Researcher: The target is Competence protein J (ComJ) from Arcobacteraceae: MPQTIDFKISNHEIKIKSVLFSQENIDWDDEGLEQGVSFGKGYAIFDPIAEGEFFAKINISLKNSYEKDKNALRAIVIPFEVINPENIYLSSMETIQKVDIDLEKAEYSLYFEVCEPEDIDEVYYNITFVKEKAEARYLIDDIFGAKKDDKLF

The starting minibinder is: RVARAAAALERLIRSVDRSQASLAEFDFSDSKKQRYFRDAIERFRFIYEHHFGKSPSIFEELAESTDYQRGFDQLKAFLERELDEALAASQ

A model of the two together, with the target as the first chain:
């Protein structure tokens, strides 16, 4: 069952975590900032790209296969380990929302898309879990210079 | 320290150049391209502040530019001067 939330985004970040409490501040690394994502075991930080502090819809889903949104301006895939499926949280500064998708303790491919319709100046985001193993990479040539299939690190 | 600063500036210059080229190639209206340019400038400001702990006023000035191609050129020129200064300090 997909989940859609109205999420307050600030400070250039959308964080998602499924890590043990002992893993403290997860923050951008240098290469992560430049590529628009920092990720590791059970976490990711995504650049929302749009400037400022704002509300946007974030669509979260579990699917058998990935299907790209036609409105995607950036699309990336990373590995994401669900360490504790009962405690997965999406955050941006002080905003915290629980991910209520029925996930398993397993490794997933996590697809992140920054989207904007042609006729509306309103960004939205998709986060899609697929139970598969994928190499971290950009999925499209995008407006910030990424080339399809370039690797993420 | 100086090698790290220069490397960060070199990567940032390349990122700006690639962003400029990509935005020019996309089939968006001029008003959309101008808005995405503002987003790019803010993103580059955020990256710069992460590396150097300050947010030079040029980023605010560039975000108000009505000519995104010139704005990208000016940002690259600023970063190239920063790189030259960093390299000179290492001598």
């Amino acid at each position: 069952m997909p989940q859609t939330i109205d999420f307050k985004i600030s400070n250039h970040e959308i964080k998602i975590k499924s890590v043990l409490f002992s893993q403290e501040n997860i923050d951008w690394d240098d290469e992560g900032l430049e590529q628009g994502v920092s990720f590791g075991k059970g976490y990711a930080i995504f650049d929302p790209i749009a400037e400022g502090e704002f509300f946007a819809k974030i669509n979260i889903s579990l699917k058998n296969s990935y299907e790209k949104d036609k409105n995607a301006l950036r699309a990336i895939v990373i590995p994401f380990e669900v360490i504790n499926p009962e405690n997965i949280y999406l955050s941006s500064m002080e905003t915290i929302q629980k991910v209520d998708i029925d996930l398993e303790k397993a490794e997933y491919s996590l697809y992140f898309e920054v989207c904007e319709p042609e006729d509306i100046d309103e960004v939205y985001y998709n986060i899609t879990f697929v139970k598969e193993k994928a190499e971290a990479r950009y999925l499209i040539d995008d407006i910030f210079g990424a080339k399809k299939d370039d690797k993420l690190f | 320290r100086v090698a790290r600063a220069a490397a960060a500036l070199e990567r940032l210059i390349r990122s700006v150049d690639r962003s400029q080229a990509s935005l020019a190639e996309f089939d968006f209206s001029d008003s959309k391209k101008q808005r995405y340019f503002r987003d790019a400038i803010e993103r580059f400001r955020f990256i710069y502040e992460h590396h150097f702990g300050k947010s030079p006023s040029i980023f605010e000035e560039l975000a108000e530019s009505t000519d995104y191609q010139r704005g990208f050129d000016q940002l690259k020129a600023f970063l190239e001067r920063e790189l030259d200064e960093a390299l000179a300090a290492s001598q």

Modeller: Every structure and outcome here is a computed prediction, not a laboratory measurement.

Researcher: Binder Phe28, in the loop after helix 1, rests on target Ile143. Is p.Phe28Leu likely to hurt the interaction?

Modeller: No, predicted binding stays about the same, and the starting design remains the baseline. Leucine makes no steady contact, so the ring seems dispensable here.

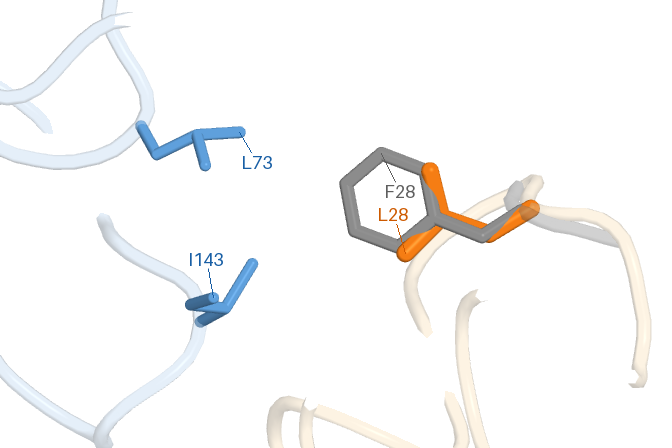
The p.Phe28Leu swap near target Leu73 and Ile143, with the old side chain gray, the new one orange and target residues blue. Throughout, dashed lines are the polar contacts of just the one model drawn; some don't hold up in repeat predictions, and the text doesn't count them.

Researcher: Binder Arg18, in helix 1, touches target Gly145. In helix 2, Glu42 meets target His12 and Glu51, Phe46 meets Asn11, His12, Trp28 and Leu33, and His51 meets Asp30. What happens with p.Arg18Gln + p.Glu42Leu + p.Phe46Met + p.His51Glu?

Modeller: Predicted binding stays level, so the baseline stands. Binder Leu42 keeps target Glu51 and Met46 keeps His12 and Leu33, while the other new residues contribute little contact. Gains and losses may cancel.

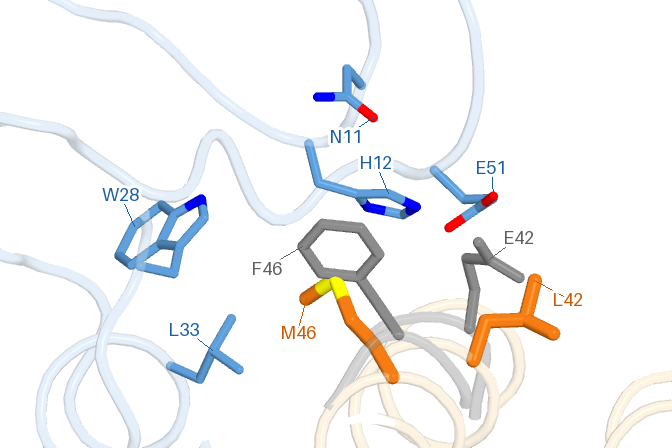
The p.Phe46Met and p.Glu42Leu swaps with target Asn11, His12, Trp28, Leu33 and Glu51.

Researcher: Does p.Phe46Leu alone, replacing that broadly contacting ring, improve binding, or is it a liability?

Modeller: It improves predicted binding and becomes the baseline. Leucine touches only target His12, while binder Asp39 gains target Ile49. A smaller hydrophobic side chain may let helix 2 settle better.

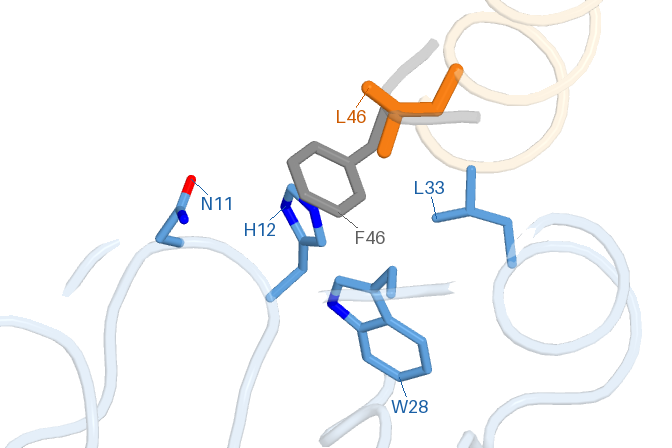
The p.Phe46Leu swap with target Asn11, His12, Trp28 and Leu33.

Researcher: With binder Leu46 now against target His12, how would you rate p.Leu46His for affinity?

Modeller: Negative, the prediction says, so leucine stays. Histidine reaches target His12 and Leu33, but binder Asp39 loses target Ile49. A polar ring probably suits this spot less, despite touching more.

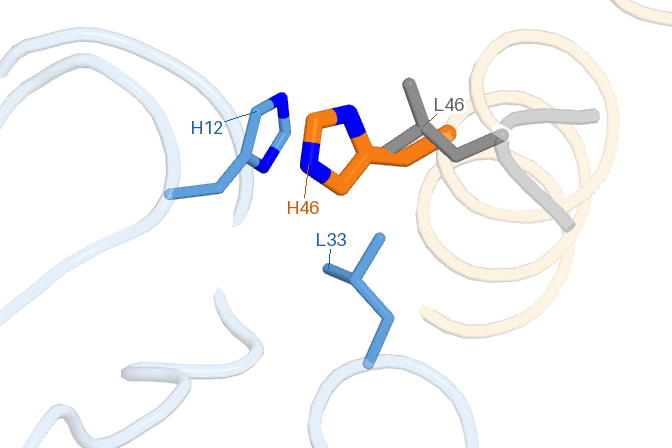
The p.Leu46His swap with target His12 and Leu33.

Researcher: Binder Arg1, at the tip, and Ser15, in helix 1, have no steady partners. In helix 2, Tyr36 contacts target Ile49, Leu73, Glu116 and Ile143, and Asp39 contacts Ile49, Ala50 and the Glu51 backbone. Is p.Arg1Gly + p.Ser15Met + p.Tyr36His + p.Asp39Val an improvement or a regression?

Modeller: A predicted improvement, and all four enter the baseline. Binder Met15 reaches target Glu34, His36 retains Ile143 and the Glu116 hydrogen bond, and Val39 nestles against Ile49, Ala50 and Glu51. Gly1 stays clear. Replacing an acid beside this acidic surface plausibly helps, but no single swap can be credited.

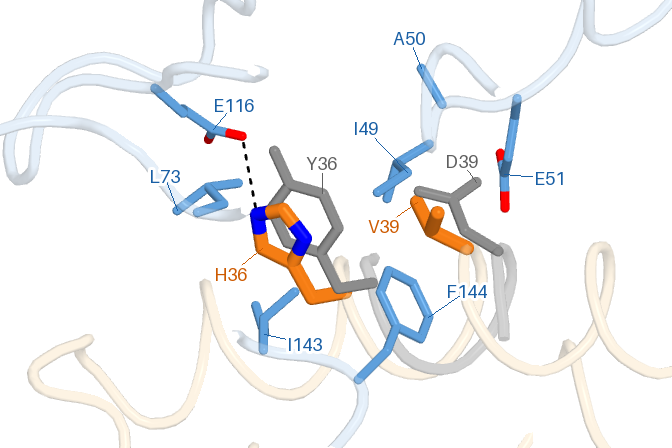
The p.Tyr36His and p.Asp39Val swaps with target Ile49, Ala50, Glu51, Glu116 and Ile143.

Researcher: Binder Ser22, in helix 1, touches target Ile143 and hydrogen-bonds to the backbone of Asp142 and Gly145. Is p.Ser22Asn likely to hurt?

Modeller: Yes, predicted binding weakens, so serine stays. Asparagine keeps the Asp142 bond but shifts toward Asp141, losing Ile143 and Gly145. It may be too large for this target loop.

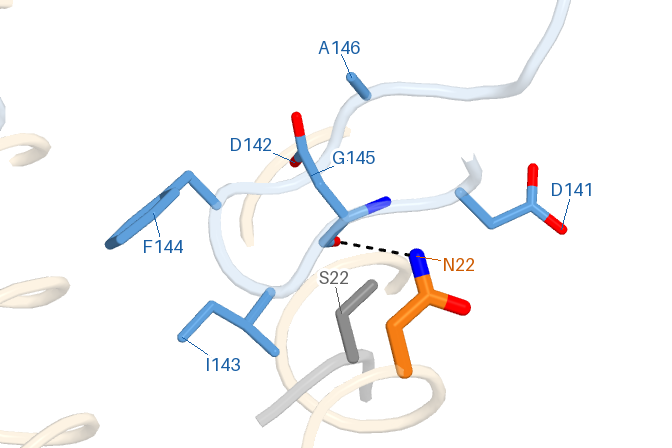
The p.Ser22Asn swap beside the target loop from Asp141 to Ala146.

Researcher: Binder Arg11, in helix 1, forms a salt bridge with target Glu34. Phe28 now touches target Leu73 and Ile143, Val39 the Ile49 to Glu51 stretch, and Leu46 His12. What happens with p.Arg11Ser + p.Phe28Leu + p.Val39Thr + p.Leu46His?

Modeller: Predicted binding deteriorates, and none is kept. Serine reduces the salt bridge to a hydrogen bond, Leu28 only grazes target Ile143, and Thr39 loses target Glu51. His46 still meets target His12, but was unfavorable alone and may contribute.

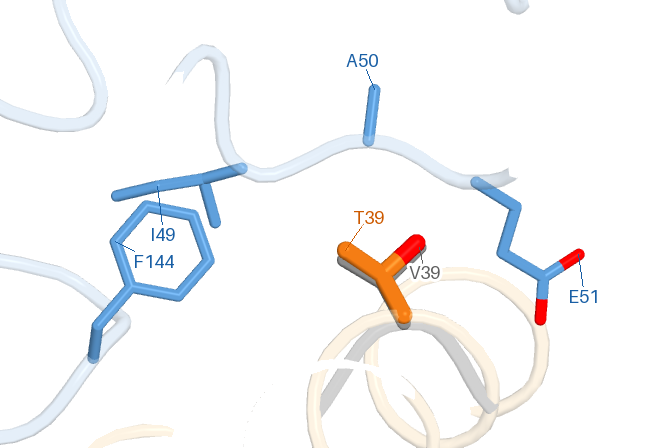
The p.Val39Thr swap with target Ile49, Ala50, Glu51 and Phe144.

Researcher: Binder Arg45, in helix 2, has no steady target partner. Is p.Arg45Glu a help or a liability?

Modeller: Neither; it is predicted to be neutral, and the baseline holds. Glutamate also makes no lasting contact, which probably explains why reversing the charge matters little.

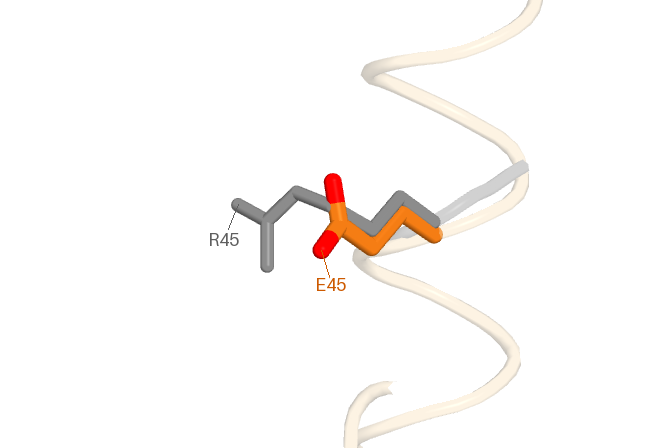
The p.Arg45Glu swap, with no target residue close enough to draw.

Researcher: Binder Ala40, midway along helix 2, lies against target Phe144. How does p.Ala40Pro rate?

Modeller: Strongly negative for predicted affinity, so alanine stays. Proline still touches Phe144, but binder Ser22 loses target Ile143 and Gly145. Lacking a backbone amide hydrogen, proline probably distorts the helix.

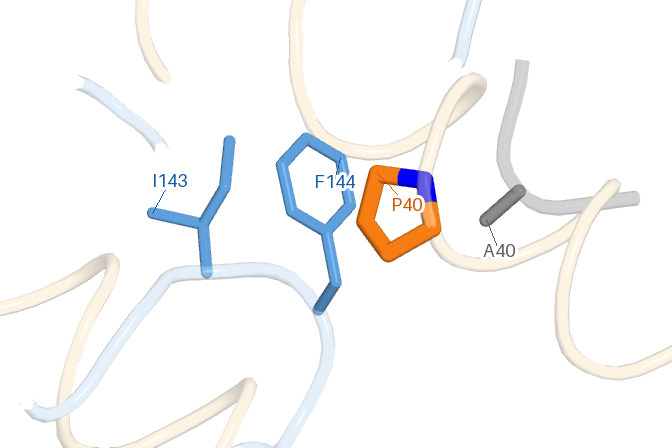
The p.Ala40Pro swap with target Ile143 and Phe144.

Researcher: Binder Ser19, in helix 1, touches target Phe144, and loop residue Phe26 touches Leu73 and Ile143. His50, in helix 2, meets target Asp30 and Leu33, while Arg70, in helix 4, has no partner. Is p.Ser19Leu + p.Phe26Met + p.His50Tyr + p.Arg70Glu an improvement or a regression?

Modeller: A large predicted regression, so the baseline stands. Binder Tyr50 preserves histidine's contacts and Glu70 stays clear, but Leu19 moves to target Ile143 and Met26 loses Leu73. Disturbed packing around that hydrophobic patch may be responsible.

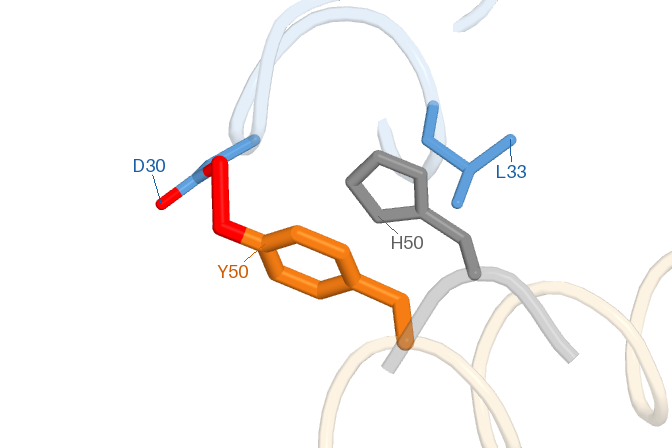
The p.His50Tyr swap with target Asp30 and Leu33.

Researcher: Binder Phe26 and His36 share target Ile143, with His36 also bonding to Glu116; Val39 covers target Ile49 to Glu51, and Leu46 meets His12. Would p.Phe26His + p.His36Arg + p.Val39Asp + p.Leu46Phe hurt?

Modeller: Yes, predicted binding falls sharply, and none is kept. Binder Arg36 makes a salt bridge with target Glu116 and Phe46 spreads its contacts again, but His26 loses target Leu73 and Asp39 loses Ile49. Undoing parts of earlier gains probably contributes.

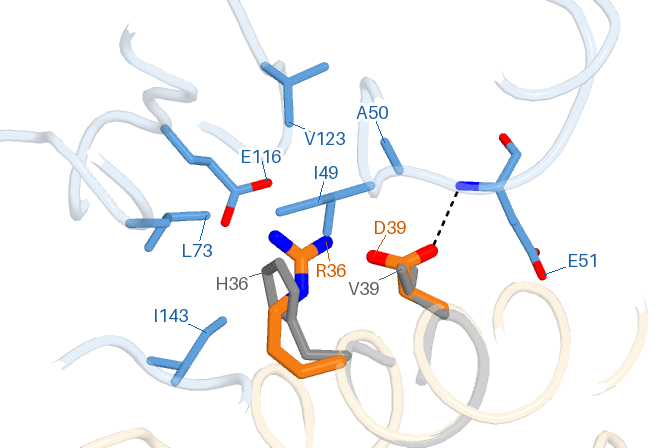
The p.Val39Asp and p.His36Arg swaps with target Ile49, Ala50, Glu51, Glu116 and Ile143.

Researcher: In helix 1, binder Ser19 touches target Phe144 and Leu23 touches Ile143. In helix 2, Val39 covers target Ile49 to Glu51, while Lys32 pairs with Glu116 and Asp121 and bonds to the backbone between them. What happens with p.Ser19Gly + p.Leu23Arg + p.Lys32Arg + p.Val39Gly?

Modeller: Predicted binding deteriorates badly, leaving the baseline unchanged. Binder Arg23 still reaches target Ile143, but Arg32 holds only Glu116, and the glycines hardly touch anything. Lost packing, looser helices and the reduced lysine network could all matter.

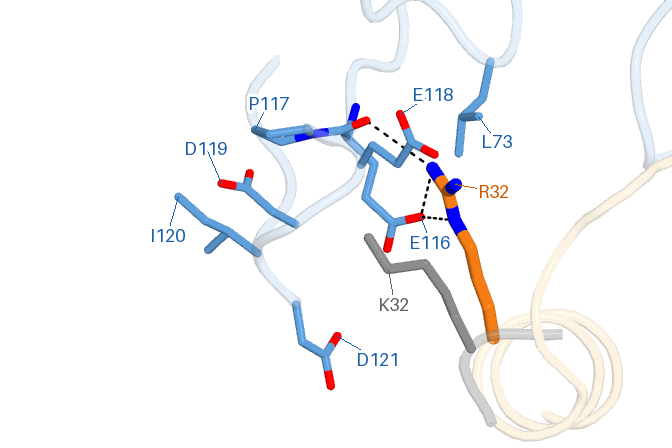
The p.Lys32Arg swap with target Leu73 and the loop from Glu116 to Asp121.

Researcher: Binder loop residue Asp27 sits near the like charge of target Glu118. Is p.Asp27Glu a help or a liability?

Modeller: Neither, by prediction, so aspartate stays. Glutamate remains near Glu118, presumably leaving any repulsion unchanged.

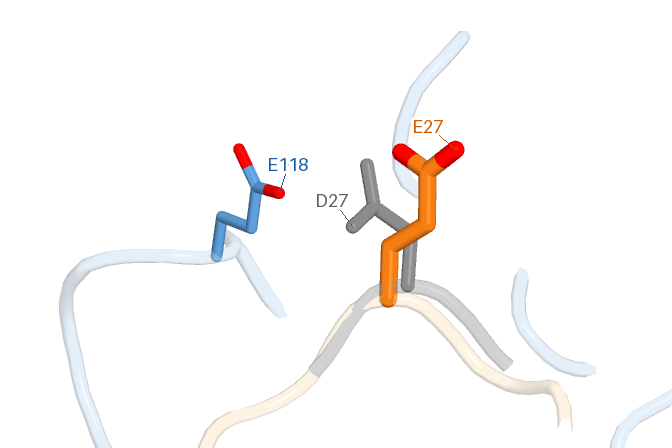
The p.Asp27Glu swap with target Glu118.

Researcher: Back at binder Ser22, which holds the target backbone on either side of Ile143, how does p.Ser22Trp rate?

Modeller: Strongly negative in the prediction; serine stays. Tryptophan spreads over target Leu73 and Asp141 to Ile143, but serine's hydrogen bonds give way to one with Asp141, and binder Phe26 loses Ile143. The bulk probably crowds out its neighbor.

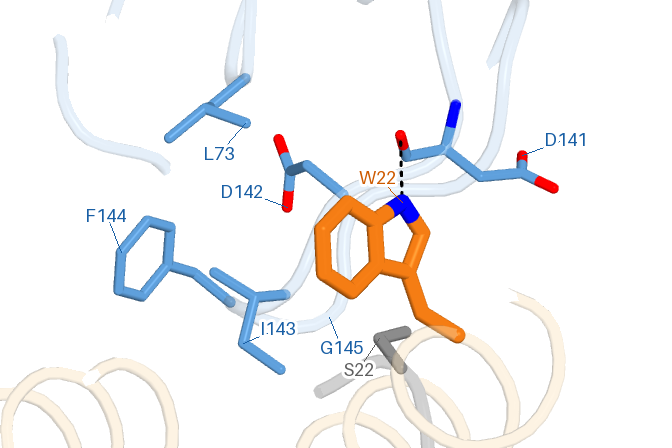
The p.Ser22Trp swap with target Leu73 and Asp141 to Gly145.

Researcher: Binder Phe26 spans target Leu73 and Ile143. Is p.Phe26Met alone an improvement or a regression?

Modeller: A predicted regression, so phenylalanine stays. Methionine keeps only Ile143, and binder Lys32 loses target Ile120 and Asp121. The ring seems to bridge the patch better than a flexible chain.

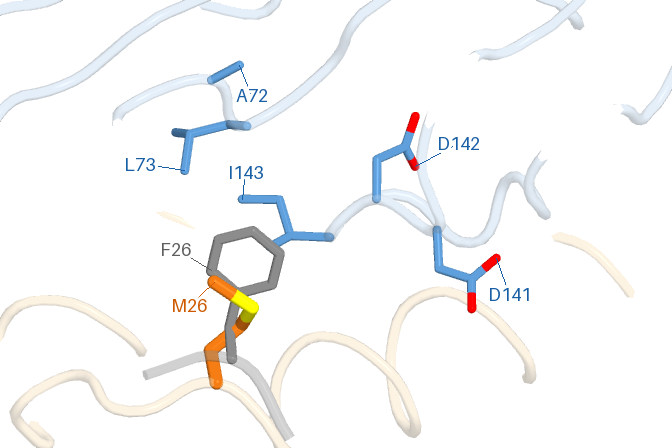
The p.Phe26Met swap with target Ala72, Leu73 and Asp141 to Ile143.

Researcher: Binder Met15 touches target Glu34, Arg18 touches Gly145, and Phe26 spans Leu73 and Ile143. Arg43, in helix 2, pairs with target Asp47, bonds to the Glu34 backbone and touches Phe144, though it lies near Arg74. Would p.Met15Phe + p.Arg18Phe + p.Phe26Met + p.Arg43Ile hurt?

Modeller: Yes, severely by prediction, and the baseline stands. The binder has no reliable modelled placement, so contacts cannot explain it. Isoleucine cannot form arginine's salt bridge, but that is only one possible cause.

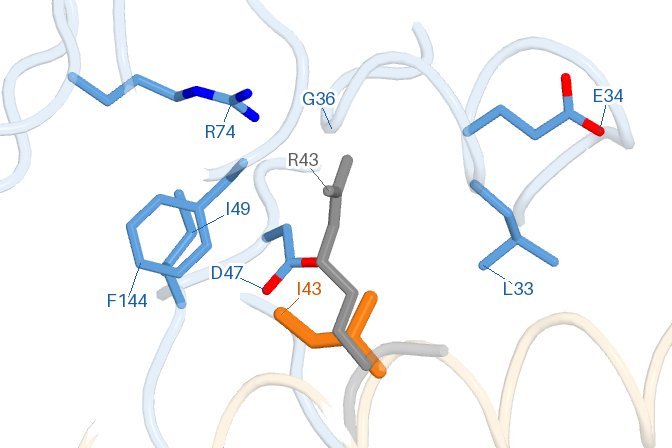
The p.Arg43Ile swap with target Leu33, Glu34, Asp47, Arg74 and Phe144.

Researcher: Binder Ser22 bonds to the target backbone at Asp142 and Gly145, Phe26 and Phe28 share target Leu73 and Ile143, and Glu49, in helix 2, has no partner. What happens with p.Ser22Asn + p.Phe26Gln + p.Phe28Leu + p.Glu49Ala?

Modeller: Predicted binding deteriorates, and none is kept. Binder Asn22 bonds to the target backbone at Asp142 and Ala146, Gln26 only brushes Ile143, Leu28 turns to Glu118, and Ala49 stays clear. Asn22 was unfavorable alone, and uncovering the hydrophobic patch may also count.

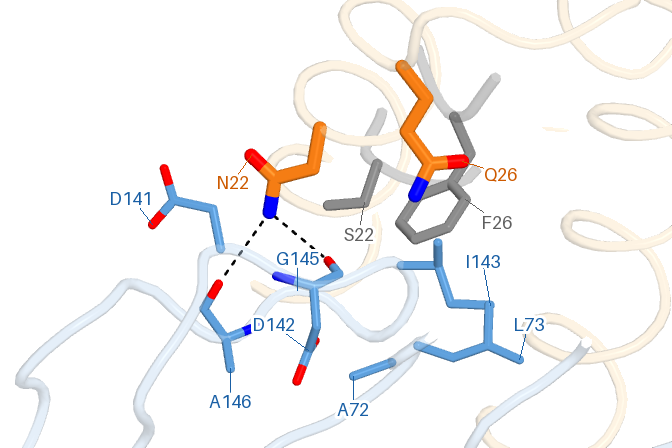
The p.Ser22Asn and p.Phe26Gln swaps with target Leu73, Asp141 to Ile143, Gly145 and Ala146.

Researcher: Which design is best overall?

Modeller: The baseline from step five, carrying p.Arg1Gly + p.Ser15Met + p.Tyr36His + p.Asp39Val + p.Phe46Leu. It is predicted to bind far better than the start, with a confidently modelled interface: GVARAAAALERLIRMVDRSQASLAEFDFSDSKKQRHFRVAIERFRLIYEHHFGKSPSIFEELAESTDYQRGFDQLKAFLERELDEALAASQ

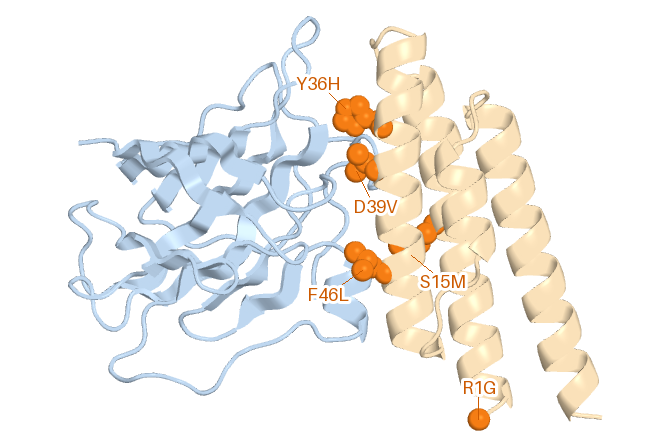
The final complex, target pale blue and binder pale orange, with side chains that differ from the start as orange spheres.

Researcher: What does this target want from a binder?

Modeller: The predictions favor covering target Leu73, Ile143 and Phe144 with binder Leu23, Phe26, Phe28 and Ala40, the ring at 26 seeming to matter more than that at 28. They favor small, hydrogen-bonding Ser22 and compact, hydrophobic Leu46. Met15, His36 and Val39 look useful, though only as a group. The best model also sets binder Arg11, Lys32, Arg35, Arg38 and Arg43 against the target's acids, although no single swap isolates their value.

The predictions disfavor larger residues at binder position 22, methionine at 26, proline at 40 and histidine at 46. Extra contacts alone do not guarantee better predicted binding.